# Side chains at the interface of a minibinder and a DinB-like protein

The surface covered by this 90-residue minibinder belonged to a bacterial DinB-like domain-containing protein. It was built mostly from helices and loops, with aromatic and aliphatic side chains lying among arginines and acidic residues.

Target sequence: MRSTQKALDDVCRAALAVPADHAEWCPMAEARSVLSQMQEIATSGAWFLPIIRDGKPPEFDAHARREALRLRQSFDTVEKCVEAARQSMSELCAAISSFPDDHLEQEVHMPFGGGVSMTMADILSLPSWNMVYHLGQINQIQLMLGDREMH

Starting binder sequence: SDEEYLDILDAANDYQERGNVTDEQFTAVMREAMEYLGEEARRLSAGNGGRPTIPVMTLGFSALMTVFQALAEPPDEPVRARMARRRAAQ

This is the structural model for those sequences.
């Protein structure tokens, strides 16, 4: 999907523009650093692909915790997150672009606290929205660090 | 509500401050977070026939990943210091 690839390019470019010694800086206690946000993006394909293919996200159990810790420790720089994100999003973009148009109105039950329903069309939009959301937060961090340049 | 989300995040950080989070603590907090986010998504979606919009789900996913990260990382002085300053400022 072209919008998903565009969002990926934009968020990666913005994140790489943040100086490495500020990658872990949090604007406030409840806010996430550039590195934390890029770690999420780098691993988010493992969340979105099962939803697109199977209609069900992975479980958050003890095994998932240990695997997530192992993966996040391996992606301990923004550059590593970008490399991982480009690889994982290549598979995700292929899944989005090949999804049958006549199935886009299918409703999928999302197992969050008794469930919510979304159309597949909405679900296919979530990866790009998630990355644009993080792009906005990273741009705000750039401004707070004194970087006014569009990247 | 925002207060309920912050309570879940505080619980995650409290478990981290006491040492390693047990598998039972991790599972319980993640289940609680998913329950909270489902309730919030439905509440915020009442004007849309109970169907969450893309922005609502984007915010929900980011919040869930924030809780997951707090539980999955080893104890970290910068996080604990930030939360302690936030509590003192209240």
């Amino acid at each position: 999907m072209r919008s998903t690839q565009k969002a990926l390019d934009d968020v990666c470019r913005a994140a790489l523009a943040v100086p490495a010694d500020h990658a872990e800086w949090c604007p406030m206690a409840e806010a996430r650093s550039v590195l934390s946000q890029m770690q999420e993006i780098a691993t988010s394909g493992a969340w979105f692909l099962p939803i697109i293919r199977d209609g069900k996200p992975p479980e958050f159990d003890a095994h998932a915790r240990r695997e997530a810790l192992r993966l996040r420790q391996s992606f301990d720089t923004v550059e590593k997150c970008v490399e991982a994100a480009r690889q994982s999003m290549s598979e995700l973009c292929a899944a989005i672009s090949s999804f049958p148009d006549d199935h886009l109105e299918q409703e999928v039950h999302m197992p969050f606290g008794g469930g919510v329903s979304m159309t597949m069309a909405d679900i296919l939009s979530l990866p790009s929205w998630n990355m644009v959301y993080h792009l906005g937060q990273i741009n705000q961090i750039q401004l707070m660090l004194g970087d006014r340049e569009m990247h | 509500s925002d207060e309920e989300y912050l309570d879940i995040l505080d619980a995650a950080n409290d478990y981290q401050e006491r040492g390693n989070v047990t598998d039972e603590q991790f599972t319980a907090v993640m289940r609680e977070a998913m329950e909270y986010l489902g309730e919030e998504a439905r509440r915020l979606s009442a004007g849309n026939g109970g169907r969450p919009t893309i922005p609502v789900m984007t915010l929900g996913f980011s919040a869930l990943m924030t809780v997951f990260q707090a539980l999955a990382e080893p104890p970290d002085e910068p996080v604990r210091a930030r939360m302690a300053r936030r509590r003192a400022a209240q």

Every structure and binding outcome described here was predicted by computation, with no affinity measurement behind it. Each candidate carried one or two swaps in the binder and was compared with the baseline, the best design up to that point.

## Helix 3 and the neighbouring helix 4

The first candidate changed threonine 58 to tyrosine and arginine 82 to phenylalanine, and was predicted to bind more weakly. In the starting binder, Thr58 of helix 3 had rested against target Tyr133, and Arg82 of helix 4 against target Ala29. The altered complex could not be modelled reliably. Either aromatic ring may have fitted poorly where a polar side chain had been, but their effects could not be separated.

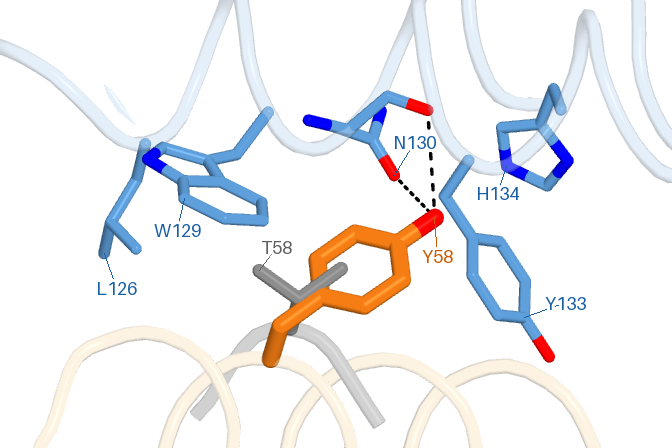
Threonine 58 to tyrosine near target Trp129 and Tyr133, with the old side chain gray, the new one orange and target residues blue. Each close-up shows one of several predicted models, with close polar atoms joined by dashes; a bond that most other predictions lack is treated as absent in the text.

With alanine 72 to valine, predicted binding was stronger. At the end of binder helix 3, alanine had only grazed target Arg65 and Leu69, whereas valine packed against target Leu69 and Arg72. Its extra methyl groups probably reached nonpolar surface, which even arginine offers along its stem. Elsewhere, binder Asp23 gained a salt bridge to target Arg65, and binder Met34 met target Phe60. Val72 was carried forward.

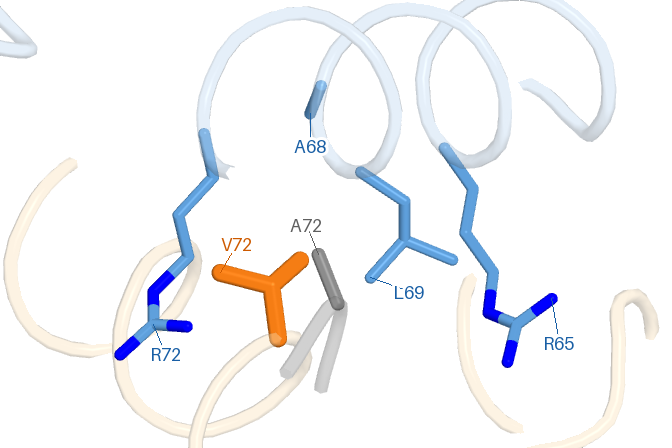
Alanine 72 to valine beside target Arg65, Ala68, Leu69 and Arg72.

## Target Phe60 and the adjoining helix

Swapping methionine 30 to phenylalanine made the modelled interface deteriorate sharply. Met30, in binder helix 2, had lain against target Phe60, and no dependable placement emerged for the variant. Both side chains are hydrophobic, so shape was the likely difficulty: methionine can bend around an aromatic neighbour in a way that a rigid ring cannot.

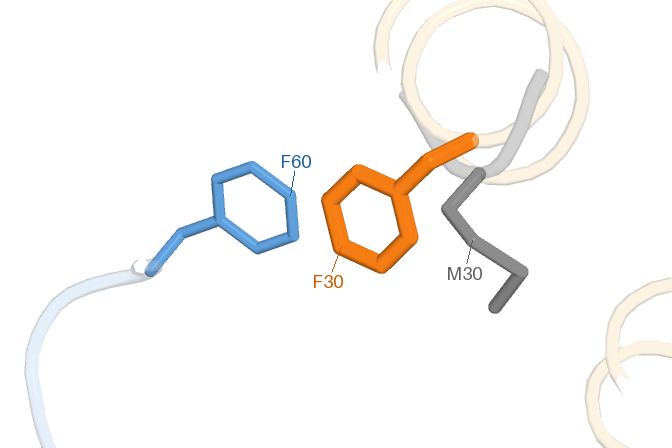
Methionine 30 to phenylalanine next to target Phe60.

Phenylalanine 68 to methionine, combined with glutamate 73 to aspartate, was predicted to diminish binding greatly. Binder Phe68 in helix 3 had contacted target Phe60 and Ala68, while Glu73 in the following loop had formed a salt bridge with target Arg72. The new model was too uncertain to interpret. Losing the flat ring could have loosened the packing, and a shorter acid could have fallen short of the arginine, but neither swap was tested alone.

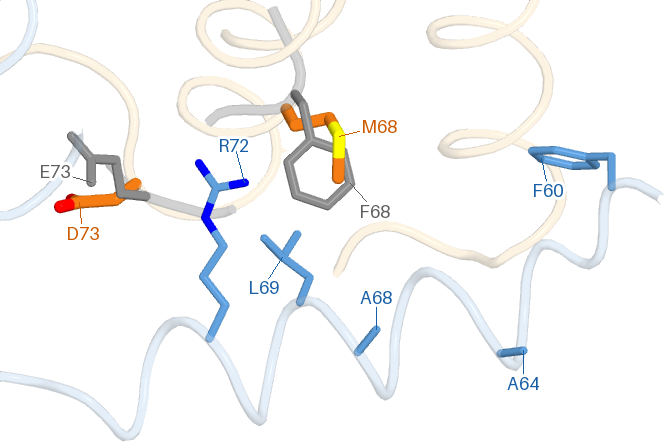
Phenylalanine 68 to methionine and glutamate 73 to aspartate, with target Phe60, Ala68 and Arg72.

The next candidate paired valine 21 to aspartate with valine 72 to tyrosine, and its predicted binding was far weaker. Val21, in a binder loop, had made a backbone hydrogen bond to target Arg65, and binder Val72 had sat against target Leu69 and Arg72. With no trustworthy arrangement for the variant, the cause stayed open. Tyrosine may have been too bulky, or aspartate may have disturbed the loop.

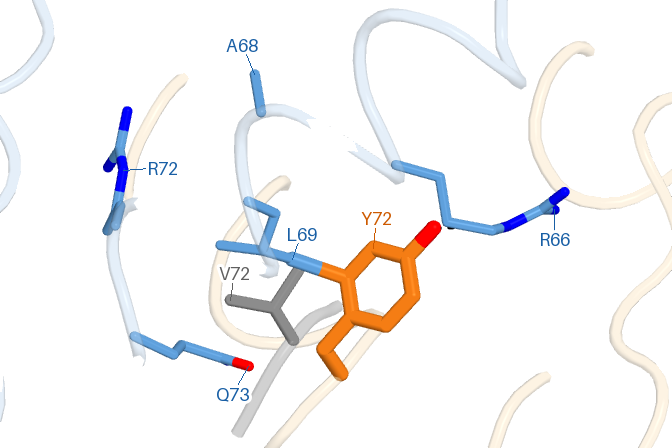
Valine 72 to tyrosine among target Ala68, Leu69 and Arg72.

## The two ends of helix 3 and the face of helix 2

When isoleucine 54 was changed to arginine, the design was predicted to bind much more weakly. Ile54, early in binder helix 3, had packed against target Asp122 and Trp129. Arginine might seem a natural partner for that aspartate, yet the variant found no convincing position on the target. The site probably called for compact hydrocarbon, and partly burying a long, charged side chain would have been costly.

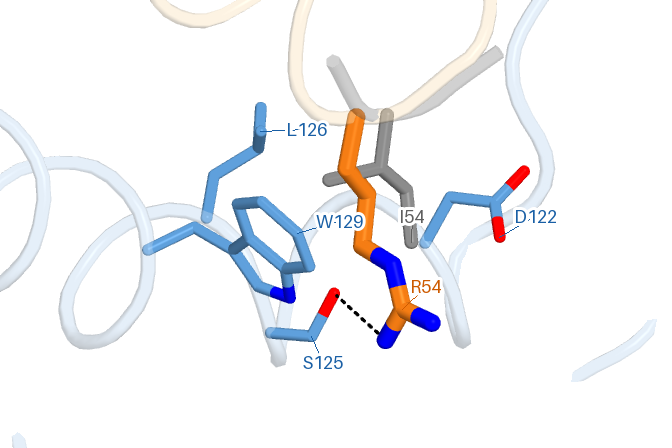
Isoleucine 54 to arginine near target Asp122, Leu126 and Trp129.

Phenylalanine 26 to leucine left predicted binding far weaker. From binder helix 2, the ring had spanned target Phe60, Asp61 and Arg65. Where leucine would sit remained unresolved. It preserved hydrophobic character, which suggested that the broad aromatic face mattered, as such a face suits packing against both another ring and an arginine.

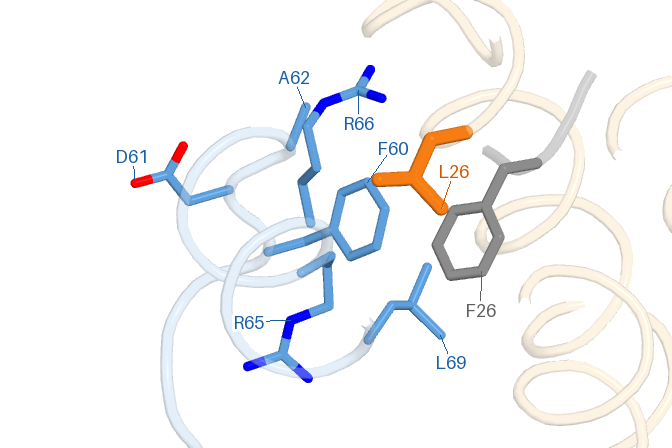
Phenylalanine 26 to leucine beside target Phe60, Asp61 and Arg65.

Changing valine 72 to isoleucine made little difference to predicted binding. Both side chains touched target Leu69 and Arg72, so the added carbon found no new partner. A small branched side chain apparently sufficed at this end of helix 3, and the baseline kept valine.

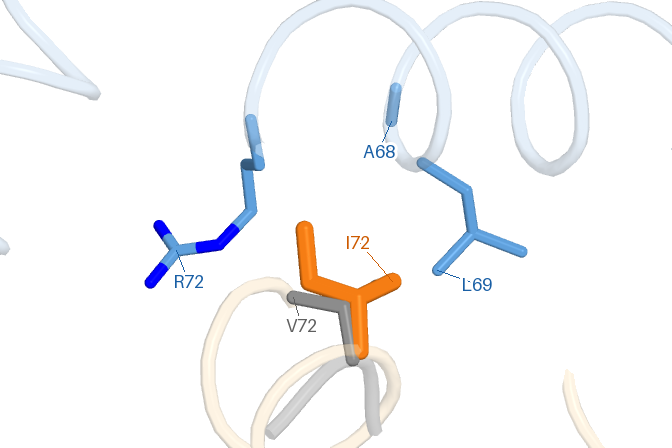
Valine 72 to isoleucine with target Ala68, Leu69 and Arg72.

## The middle of helix 3

For glycine 38 to arginine together with methionine 65 to glutamine, the modelled interface deteriorated. Gly38 in binder helix 2 had lain just within reach of target Phe112, Gly113 and Val116, while Met65 in helix 3 had pressed against target Glu40 and Phe60. No reliable picture of the new contacts emerged. Arginine may have crowded the target loop, or glutamine may have been too polar beside the phenylalanine.

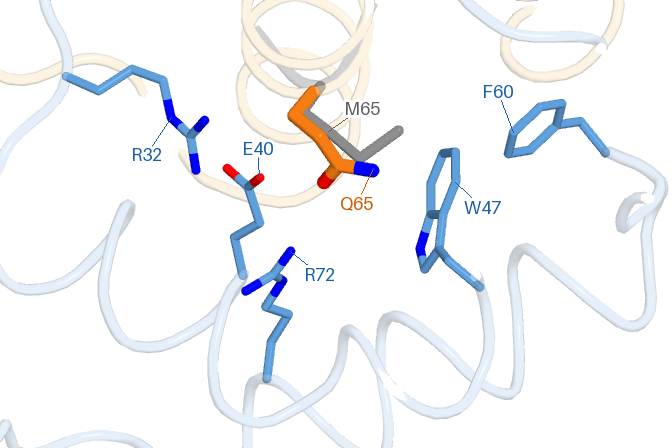
Methionine 65 to glutamine near target Glu40, Trp47 and Phe60.

Phenylalanine 61 to tryptophan was predicted to boost binding. In the middle of binder helix 3, phenylalanine had contacted target Trp47, Phe48 and Asn130. Tryptophan kept the contact with Trp47, and traded the others for packing against target Phe60 and a hydrogen bond to target Glu40. Its larger ring system, which carries an NH donor, plausibly suited an aromatic patch with an acid nearby. Trp61 joined the baseline.

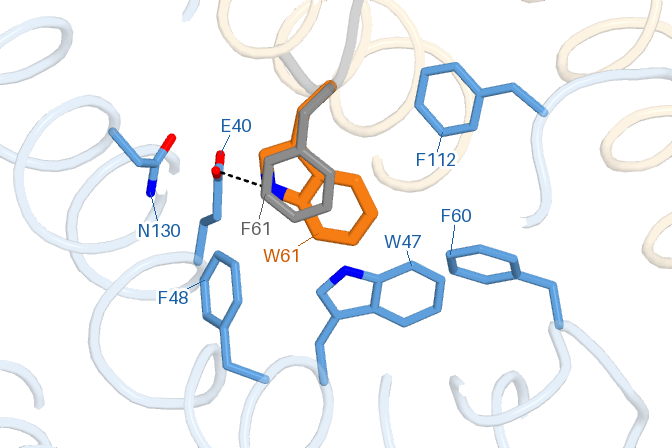
Phenylalanine 61 to tryptophan among target Glu40, Trp47, Phe48 and Phe60.

## The target loop around Phe112

A candidate carrying alanine 41 to isoleucine and aspartate 76 to serine was predicted to bind much more tightly. Ala41 in binder helix 2 had lacked a consistent partner, but isoleucine reached target Phe112 and Val116. In the binder loop after helix 3, Ser76 settled against target Cys26, which aspartate had only brushed. Binder Met57 also shifted from target Val116 to Met110 and Leu126.

Fuller coverage of the hydrophobic target loop was a plausible explanation, although the smaller, uncharged serine could also have contributed. Both swaps were carried forward.

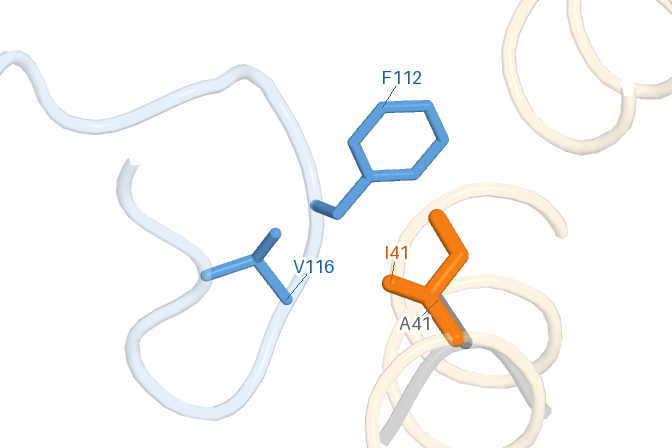
Alanine 41 to isoleucine beside target Phe112 and Val116.

After glutamate 35 to phenylalanine and leucine 64 to valine, predicted binding was about the same. Phe35 in binder helix 2 leaned on target Gly113, which glutamate had scarcely reached, and Val64 in helix 3 retained leucine's contacts with target Phe60 and Phe112. Nearby, binder Met34 gained target Phe112 as binder Leu37 lost it, and binder Ile41 lost target Val116. Gains and losses may have cancelled, and neither swap was kept.

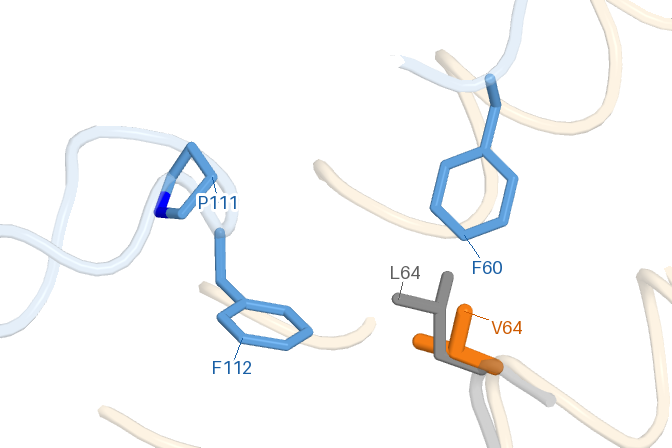
Leucine 64 to valine with target Phe60, Pro111 and Phe112.

## The flanks of the interface

Isoleucine 54 to valine left the modelled interface essentially unchanged. Although a carbon smaller, valine still met target Asp122 and Trp129. Set beside the arginine variant, this suggested that nonpolar character mattered more here than an exact size. The baseline retained isoleucine.

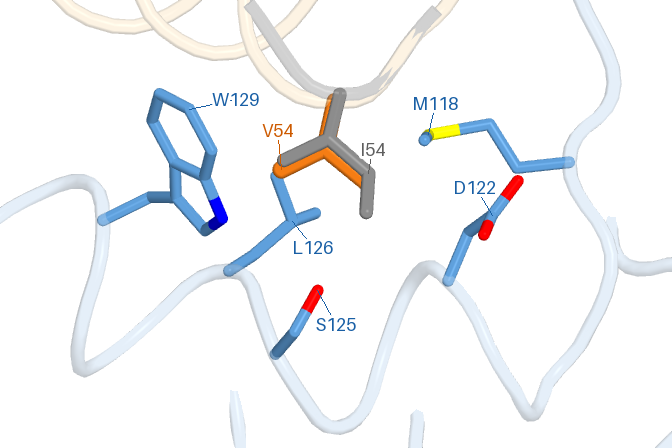
Isoleucine 54 to valine near target Met118, Asp122 and Trp129.

With leucine 71 to phenylalanine, the modelled interface improved. Late in binder helix 3, leucine had held no steady contact in the baseline, whereas Phe71 made a backbone hydrogen bond to target Arg65. Binder Gln16 gained a hydrogen bond to that arginine as binder Val21 lost its own, and binder Leu9 and Phe26 picked up target Glu30 and Ala62, respectively.

These contacts did not explain why a ring helped, since leucine had made the same backbone bond in the starting design. The effect may have been indirect, through the packing of the binder's helices. Phe71 entered the baseline.

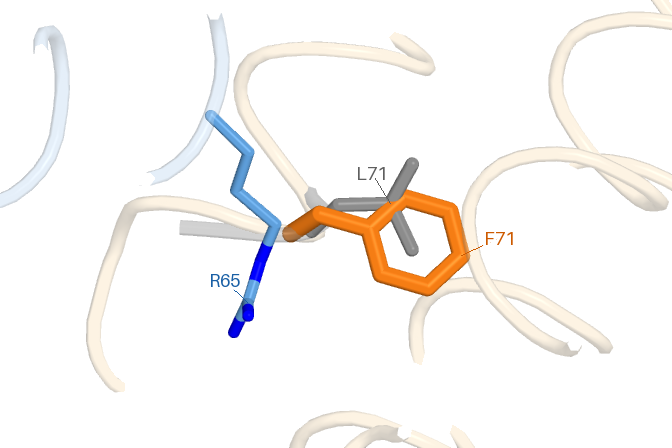
Leucine 71 to phenylalanine next to target Arg65.

Arginine 51 to isoleucine and glutamate 73 to arginine, both in binder loops, were together predicted to diminish binding. Arg51 had formed a salt bridge with target Glu107, which isoleucine only skimmed. Glu73 had hydrogen-bonded to target Ser36 and lain against target Arg72; its replacement lost that bond and put positive charge beside the target arginine. Both swaps appeared to spoil the match of charges, so neither could take the blame alone.

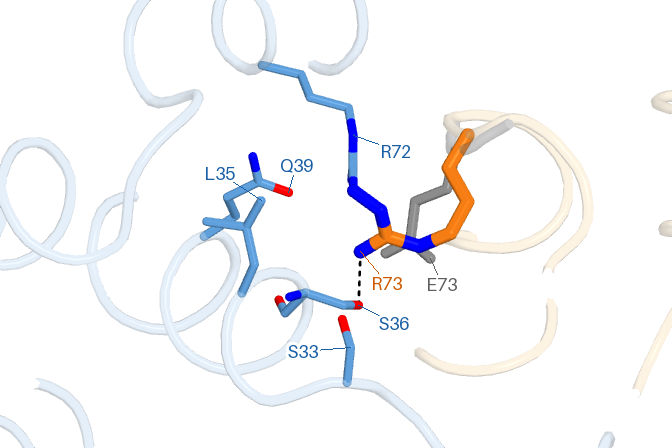
Glutamate 73 to arginine near target Ser36, Gln39 and Arg72.

Predicted binding held steady when isoleucine 54 was changed to leucine. The new side chain kept target Asp122 and Trp129 and also touched target Ser125 and Leu126. The wider reach brought no clear advantage, consistent with a site that accepted several aliphatic shapes. Isoleucine stayed.

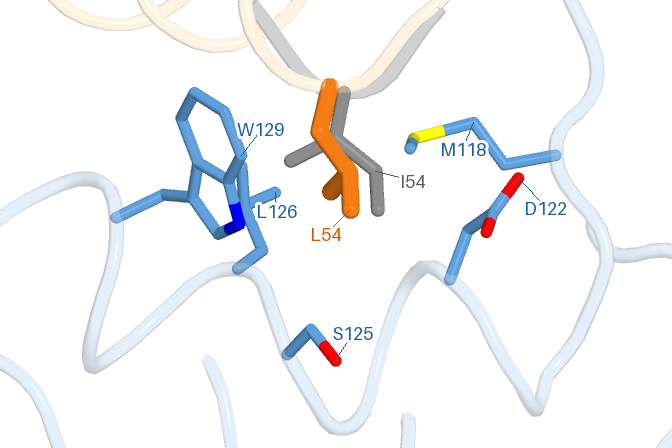
Isoleucine 54 to leucine among target Asp122, Ser125, Leu126 and Trp129.

Methionine 34 to isoleucine, paired with proline 55 to tryptophan, gave a candidate predicted to bind about as tightly as the baseline. In binder helix 2, residue 34 moved its packing from target Pro111 to Phe112 and kept its main-chain hydrogen bond with target Gly113. In helix 3, Trp55 preserved proline's contact with target Trp129 and added target Tyr133. The contacts did not reveal why the extra aromatic surface yielded no net gain, and neither swap was adopted.

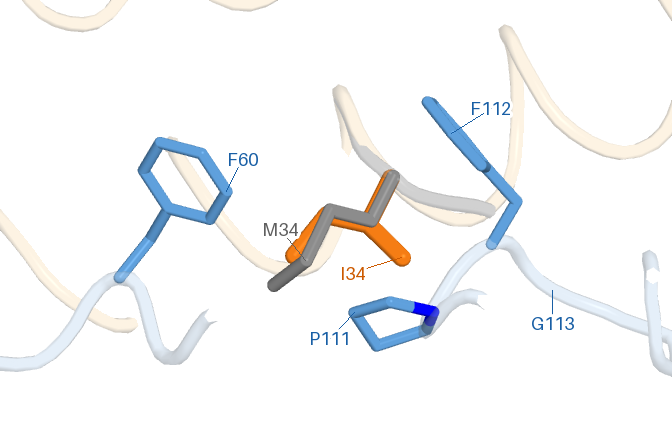
Methionine 34 to isoleucine beside target Pro111, Phe112 and Gly113.

## The interface as a whole

The best design overall combined alanine 72 to valine, phenylalanine 61 to tryptophan, alanine 41 to isoleucine, aspartate 76 to serine and leucine 71 to phenylalanine. It was predicted to bind far more tightly than the start, and its interface was modelled with confidence.

Final binder sequence: SDEEYLDILDAANDYQERGNVTDEQFTAVMREAMEYLGEEIRRLSAGNGGRPTIPVMTLGWSALMTVFQAFVEPPSEPVRARMARRRAAQ

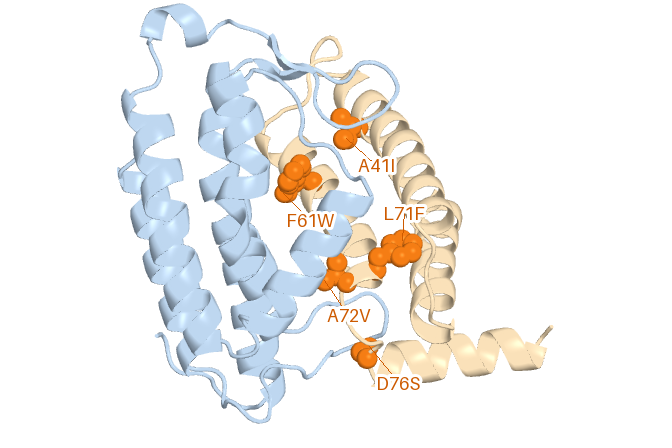
The whole final complex, with the target pale blue, the binder pale orange and side chains that differ from the start as orange spheres.

The predictions favored a hydrophobic cluster around target Phe60, with aromatic rings at binder positions 26, 61 and 68 and flexible methionines at 30 and 65. The evidence for 65 and 68 came only from paired swaps. Binder Trp61 no longer showed its hydrogen bond in the final model, so its packing looked like the more durable feature.

Around that cluster, the models preferred modest aliphatic side chains: isoleucine, valine or leucine at binder position 54 against target Trp129, and valine or isoleucine at 72 against target Leu69. They also favored phenylalanine at binder position 71, and isoleucine at 41 against target Phe112 and Val116, tested together with serine at 76. At the edges, binder Arg51 and Glu73 complemented the charges of target Glu107 and Arg72.

The predictions argued against a rigid ring at binder position 30, shrinking the ring at 26 to leucine, placing arginine at 54, and giving up the matched charges at 51 and 73 together. Overall, they favored side chains whose shape and charge suited their particular patch of the target over ones that simply added bulk.